Side-chain changes in a nanobody against an Edwardsiella piscicida phage tail protein

This site on a phage tail protein from Edwardsiella piscicida poses a problem of mixed chemistry. Its helices set glutamates beside leucines and a tyrosine, with basic residues in nearby loops, so a binder must cover nonpolar surface amid charges that are costly to strip of water. All structures and binding effects here are computed estimates, untested by experiment.

Target sequence: MLYKELLLKPNSSPITIDAFGQKVTIRRLTAMELMEYNNSIDAEKGNAQALSELGVNLFLSALVHRDGSKPSPKELPTAAQVLSCQAQADILQAVTDVQRHSYGTLEEAKKN

Starting nanobody: EVQLVESGGGLVQAGGSLRLSCVASGINLKPSIMAWYRQPPGNERDWVATIFLKITSYADSVKGRFTVSRDNAKNTLYLQMNSLEPEDTATYYCWDNDNEIWGQGTLVTVSS

Predicted structure:
């Protein structure tokens, strides 16, 4: 098998985390997925609600079932519903857990 | 308010291809989780594909044959459907998860 094939083989690396008092499974996002998220964050600077919704949607988009299959959107709450029901600290923790799992460490994800 | 309008459906022979479009219009068009669903005759709507930014996921039945994408400049969501089979015959609906709205649907008929 060529490096072109081997190095492009996806590795979702699912892990179980605690989010909002529940056990959920998240996958590792690709570098391109994270770059596009960061670009969207930059575009929404100064709009706290839009930034919070982007973060919740990143977290929701990283969720997988325990068997690795991806949930449909109707299995998930909307970003607005999460913002209405959950504390900002818990939302930040959930988004940070996705970023940490995807970057490898929290300090790398938050580096200036 | 946001409105979704699908197009591109039609009659196609098995093995053929179609590209569906979903144009979003309205005020405050911000990044949201968007999806395609389909409703086969006499059945419920089934999830097909989801996109948020560059993050995509697919139902197992269409993986490798269908590709979801979006053009942010045109506020348009696409579904490229290749290697169509008679079992893909359905009305295809665009879904905006954040706003919880459906489009009107576009009919795809795949003949054997």

Numbering is sequential along each chain, not by an antibody scheme. Changed residues always belong to the binder, and the partners they touch to the target. Each mutant is made from and compared with the reference, the best design so far.

The first mutant has arginine in place of both Lys30 and Ser32 in CDR1. Lys30 forms a salt bridge with Glu53, and Ser32 grazes Asn57. Predicted affinity rises, and this becomes the reference. Arg32 takes over Glu53, while Arg30 lies along Ser40 and Ala43 and pairs with Glu44. Engaging both glutamates probably helps, though neither change can be credited alone.

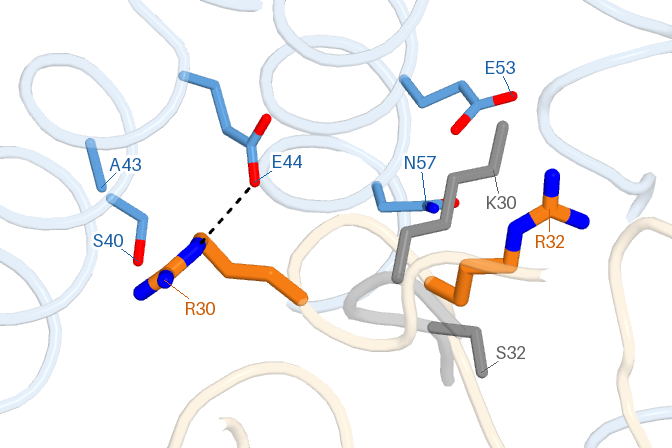
Arginines in place of Lys30 and Ser32, with old side chains gray, new ones orange, and target residues, including Glu44 and Glu53, blue. In every panel, a dashed line is a polar contact in that particular model; the description keeps to bonds found in a majority of the models.

Next come aspartate in place of Asn28, which hydrogen-bonds from CDR1 to Glu44, and isoleucine in place of Glu100, a CDR3 residue brushing Thr78 and Gln81. The mutant is predicted to bind worse. Ile100 finds no lasting partner, and Asp28 sits close to Glu44, suggesting repulsion.

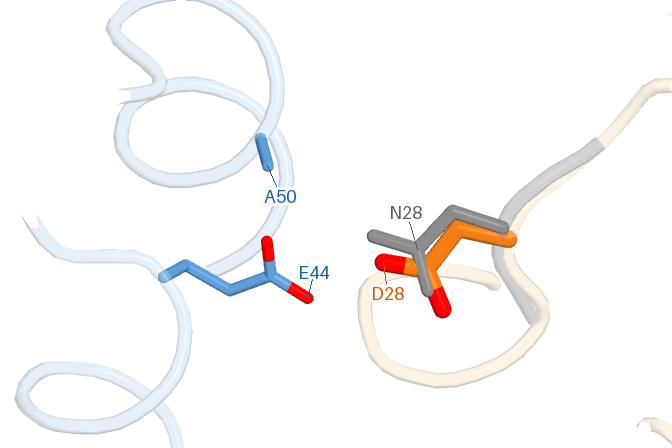
Aspartate in place of Asn28, with target Glu44 and Ala50.

Aspartate in place of Ser57 in CDR2 accompanies asparagine in place of Asp98 in CDR3. Ser57 just reaches Lys70; Asp98 hydrogen-bonds to Asn57 but lies near Glu53. Predicted affinity rises, and both changes enter the reference. Asp57 rests against Lys70, and Asn98 bonds to the Ala80 backbone. A better charge match at either position could be responsible.

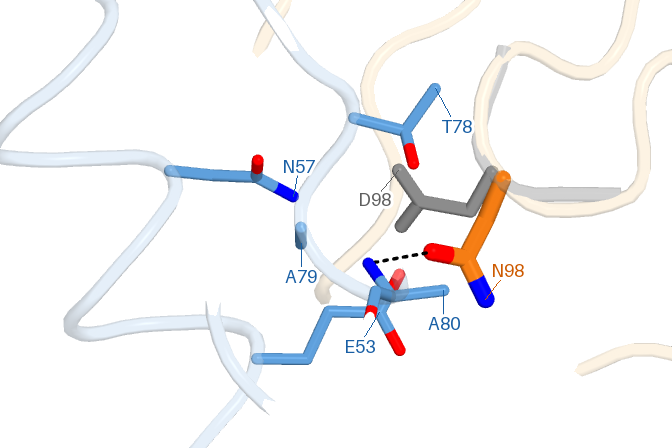
Asparagine in place of Asp98, with target Glu53, Asn57 and Ala80.

Valine in place of Pro31 alters a CDR1 residue lying against Ala50, Glu53 and Leu54, its backbone bonded to Asn57. Predicted affinity falls. Valine keeps these contacts and adds Glu44, so the loss may lie in proline's restraint of the loop.

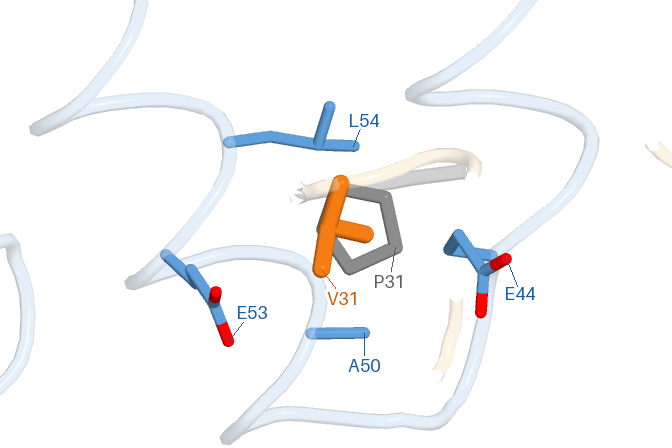
Valine in place of Pro31, with target Glu44, Ala50, Glu53 and Leu54.

In CDR2, glutamine in place of Leu53 comes with arginine in place of Ile55. Leu53 touches Glu36, Tyr37 and Leu54, and Ile55 touches Glu33 and Ser61. This mutant is predicted to bind far worse. Gln53 trades Tyr37 and Leu54 for a hydrogen bond to Ser40, while Arg55 meets Arg27. Lost nonpolar contact and repulsion may both contribute.

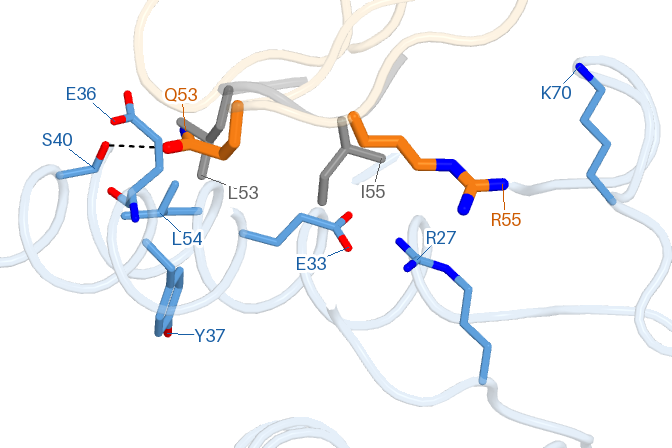
Glutamine in place of Leu53 and arginine in place of Ile55, with target Arg27, Tyr37 and Ser40.

Valine in place of Pro31 returns with glutamine in place of Asn97, which skims Thr78 from CDR3. Predicted affinity falls. Val31 sits as before, and Gln97 bonds to the backbone of Leu76 and Pro77, apparently without making up for the proline.

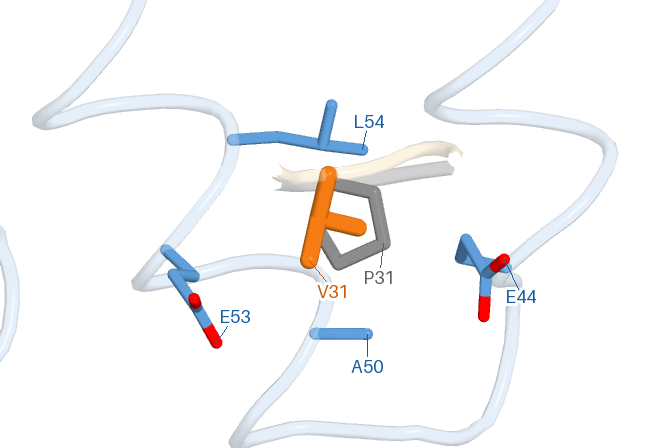
Valine in place of Pro31, with target Glu44 and Leu54.

Glutamate in place of Asn28, the partner of Glu44, is paired with asparagine in place of Leu53, which covers Tyr37 and Leu54. Predicted affinity falls steeply. Glu28 holds no stable contact, and Asn53 gives up those nonpolar neighbors and bonds to Ser40. As with glutamine, that looks a poor exchange, though the two effects cannot be separated.

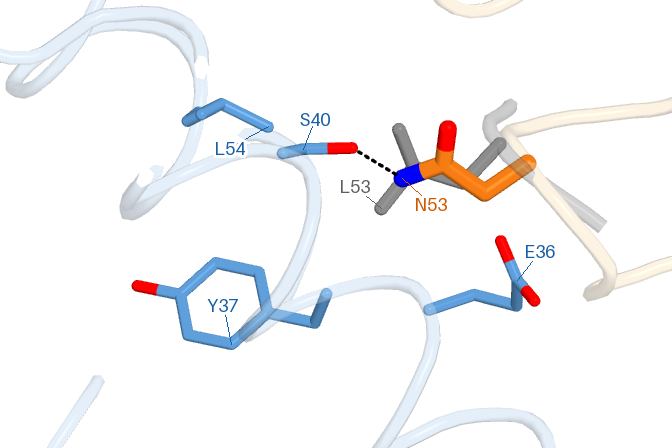
Asparagine in place of Leu53, with target Tyr37, Ser40 and Leu54.

Lysine in place of Asn28 alone puts a positive charge where the amide bonds to Glu44. The mutant is predicted to bind worse. Lys28 does form a salt bridge with Glu44, so the contacts leave the loss unexplained.

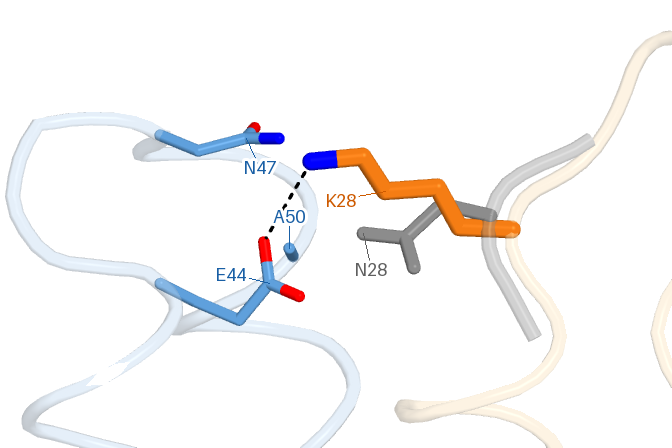
Lysine in place of Asn28, with target Glu44 and Asn47.

Aspartate in place of Phe52 joins valine in place of Ile55. The CDR2 ring lies across Leu54, Asn57 and Leu58, and the isoleucine against Glu33 and Ser61. Predicted affinity falls sharply. The binder cannot be placed reliably, so its new contacts are unknown; a charge facing two leucines is a plausible cause.

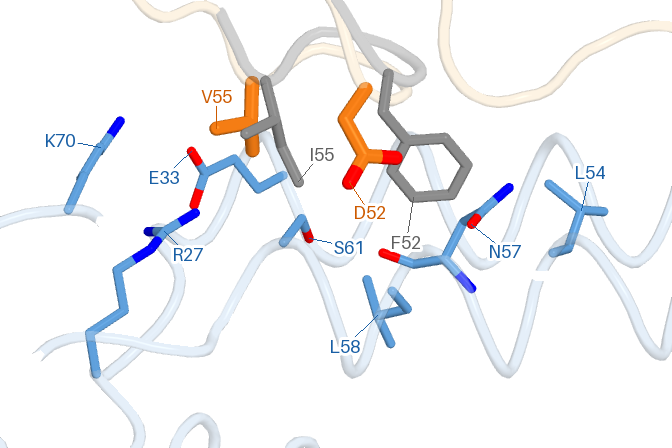
Aspartate in place of Phe52 and valine in place of Ile55, overlaid on the reference pose, with target Leu54, Leu58 and Ser61.

Histidine in place of Arg30 changes the side chain spanning Ser40, Ala43 and Glu44. Predicted affinity falls. His30 hydrogen-bonds to Ser40 and Glu44, but this shorter, mostly neutral residue loses Ala43 and the salt bridge, which probably matter more.

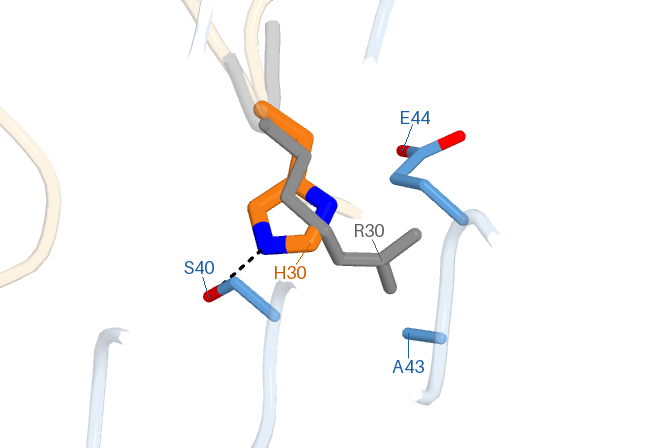
Histidine in place of Arg30, with target Ser40, Ala43 and Glu44.

Another mutant has glycine in place of Arg30, which pairs with Glu44, and valine in place of Pro31, which sits on Ala50, Glu53 and Leu54. It is predicted to bind much worse. Gly30 hardly reaches the target. Since Val31 alone costs less, losing arginine or loosening the loop seems to add to the penalty.

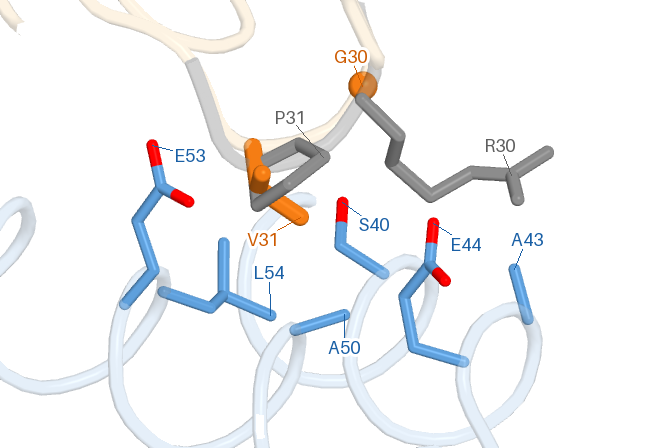
Glycine in place of Arg30 and valine in place of Pro31, with target Glu44 and Glu53.

Asparagine in place of Ile33 puts a polar group where CDR1 leans on Asn57. Predicted affinity rises, making this the reference. Asn33 only grazes Asn57, while binder Asn98 gains a hydrogen bond to Glu53. The benefit may be indirect, as the residue's own contacts do not explain it.

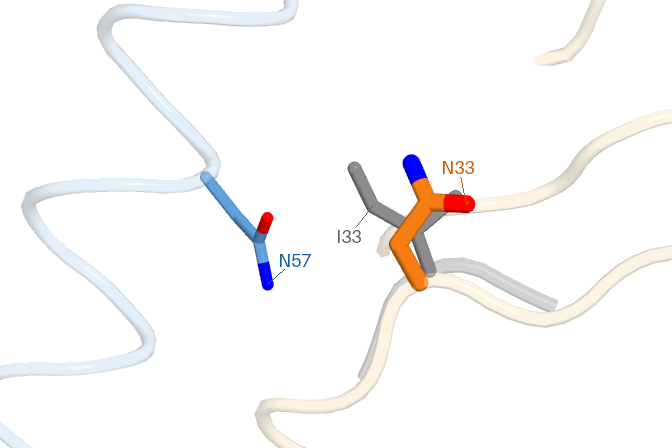
Asparagine in place of Ile33, with target Asn57.

Tryptophan in place of Ile55 enlarges the side chain touching Glu33 and Ser61. The fall in predicted affinity is large. Trp55 adds Leu58, but binder Thr56 loses its backbone bond to Lys70 and binder Leu53 loses Leu54, suggesting that the bulk displaces CDR2.

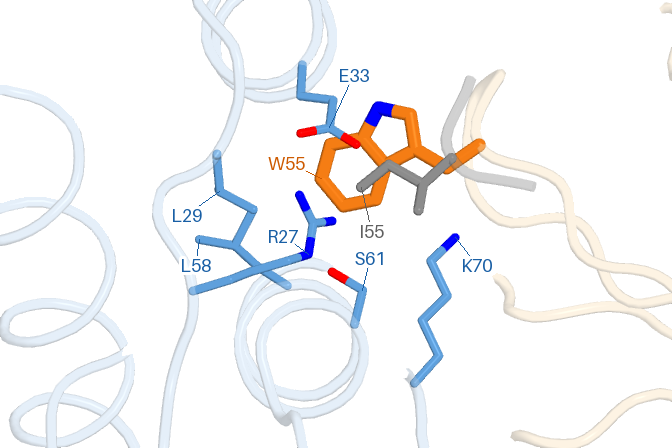
Tryptophan in place of Ile55, with target Glu33, Leu58 and Ser61.

Glycine in place of Phe52, the ring over Leu54 and Leu58, comes with leucine in place of Ile55, beside Glu33 and Ser61. The mutant is predicted to bind far worse. No dependable model of the complex emerges. Removing the ring is the likelier cause, although it is not tested alone.

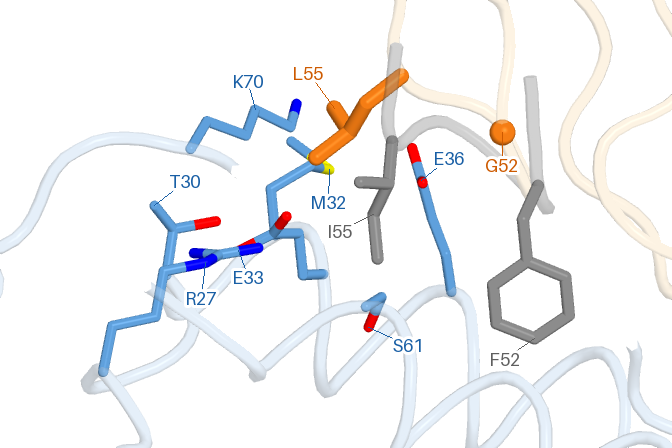
Glycine in place of Phe52 and leucine in place of Ile55, with target Glu33 and Ser61.

Glycine in place of Pro31 and threonine in place of Leu53 alter two residues that both touch Leu54. Predicted affinity falls greatly. Gly31 makes only faint contact, Thr53 rests on Glu36, and binder Asn28 loses its bond to Glu44. A looser CDR1 and reduced nonpolar cover could both be involved.

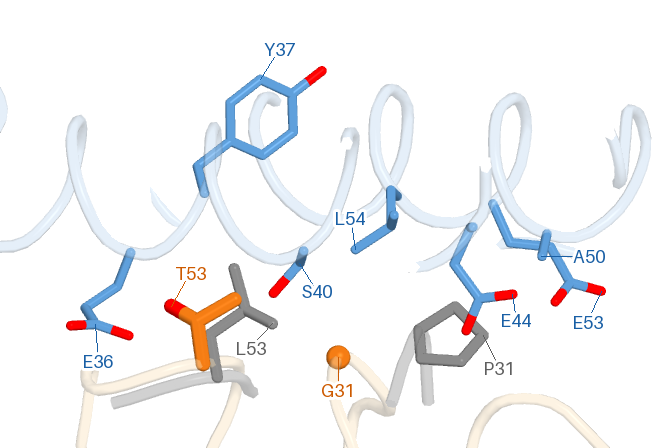
Glycine in place of Pro31 and threonine in place of Leu53, with target Glu36, Tyr37 and Leu54.

Isoleucine in place of Thr50, which brushes Pro73 from CDR2, accompanies arginine in place of Ile55, the neighbor of Glu33 and Ser61. This mutant is predicted to bind much worse. Ile50 settles against Pro73, but Arg55 lies close to Arg27 and Lys70, where repulsion probably outweighs any gain.

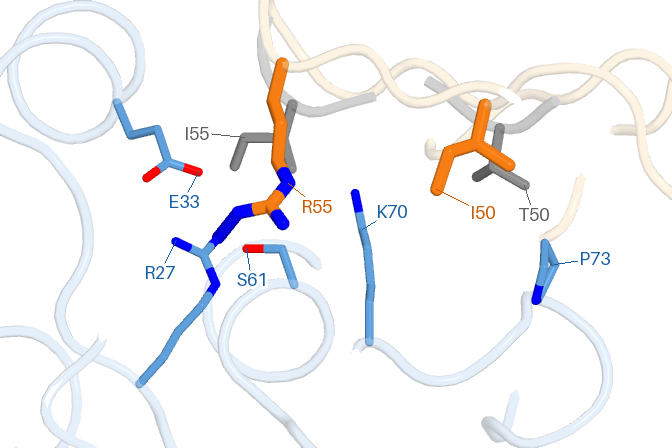
Isoleucine in place of Thr50 and arginine in place of Ile55, with target Arg27, Lys70 and Pro73.

In CDR3, histidine in place of Asn97 joins tyrosine in place of Asn98. Asn97 touches Thr78, while Asn98 touches Ala80 and bonds to Glu53. Predicted affinity is essentially unchanged, and the reference stays. His97 makes light contact; Tyr98 bonds to Gln49 and spreads over Glu53, Ala79, Ala80 and Leu83. Gains and losses may cancel.

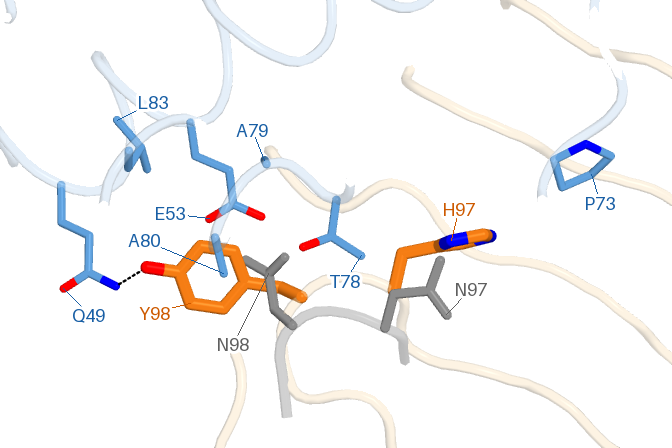
Histidine in place of Asn97 and tyrosine in place of Asn98, with target Gln49, Thr78 and Ala80.

Histidine in place of Leu53, which covers Tyr37 and Leu54, is combined with tryptophan in place of Asp57, which touches Lys70. Predicted affinity falls sharply. His53 keeps Tyr37 and bonds to Ser40 but loses Leu54, while Trp57 lies against Ser61 and Lys70. Losing either the leucine's fit or the acid beside Lys70 could explain this.

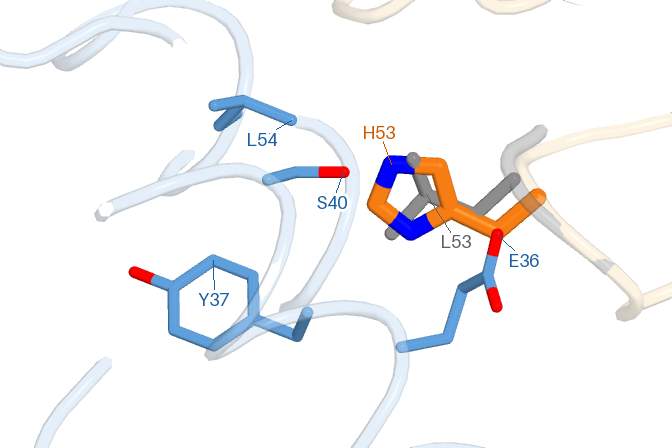
Histidine in place of Leu53, with target Tyr37, Ser40 and Leu54.

Aspartate in place of Asn33 adds charge to a residue in light contact with Asn57. The mutant is predicted to bind worse. That contact stays the same and offers no explanation, though partly burying a charge may be costly.

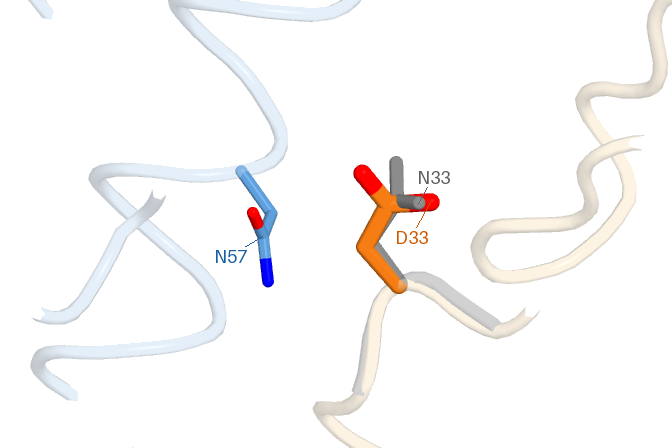
Aspartate in place of Asn33, with target Asn57.

The best design overall carries Arg30, Arg32, Asn33, Asp57 and Asn98. It is predicted to bind far better than the starting nanobody, and its interface is modeled with confidence.

Final sequence: EVQLVESGGGLVQAGGSLRLSCVASGINLRPRNMAWYRQPPGNERDWVATIFLKITDYADSVKGRFTVSRDNAKNTLYLQMNSLEPEDTATYYCWDNNNEIWGQGTLVTVSS

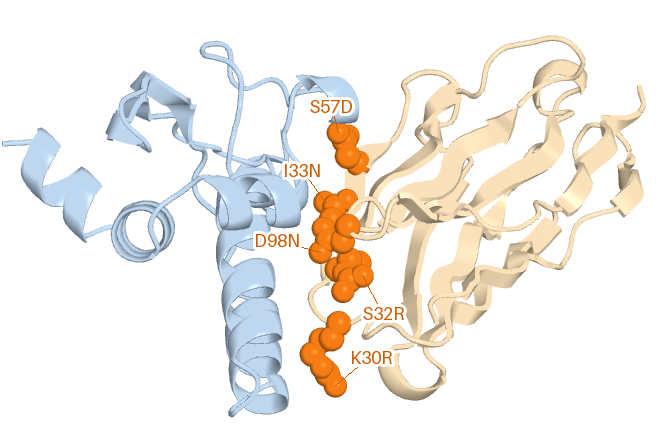
The final complex, with the target pale blue, the binder pale orange and side chains that differ from the start as orange spheres.

The predictions favor a nonpolar center in the binder's CDR2: Phe52 over target Leu54 and Leu58, Leu53 against target Tyr37 and Leu54, and a moderately sized, uncharged Ile55. In CDR1 they favor Arg30 and Arg32 facing target Glu44 and Glu53, a rigid Pro31 between them, and neutral amides at 28 and 33. Binder Asp57 beside target Lys70 and Asn98 beside target Glu53 are favored as a pair, and positions 97 and 98 together tolerate larger rings.

The predictions argue against charge at binder positions 28 and 33 and tryptophan at 55. On the evidence of paired changes, they also disfavor arginine at 55, polar residues at 53 and loss of the ring at 52. An added hydrogen bond or salt bridge is not by itself enough to raise predicted affinity at this site.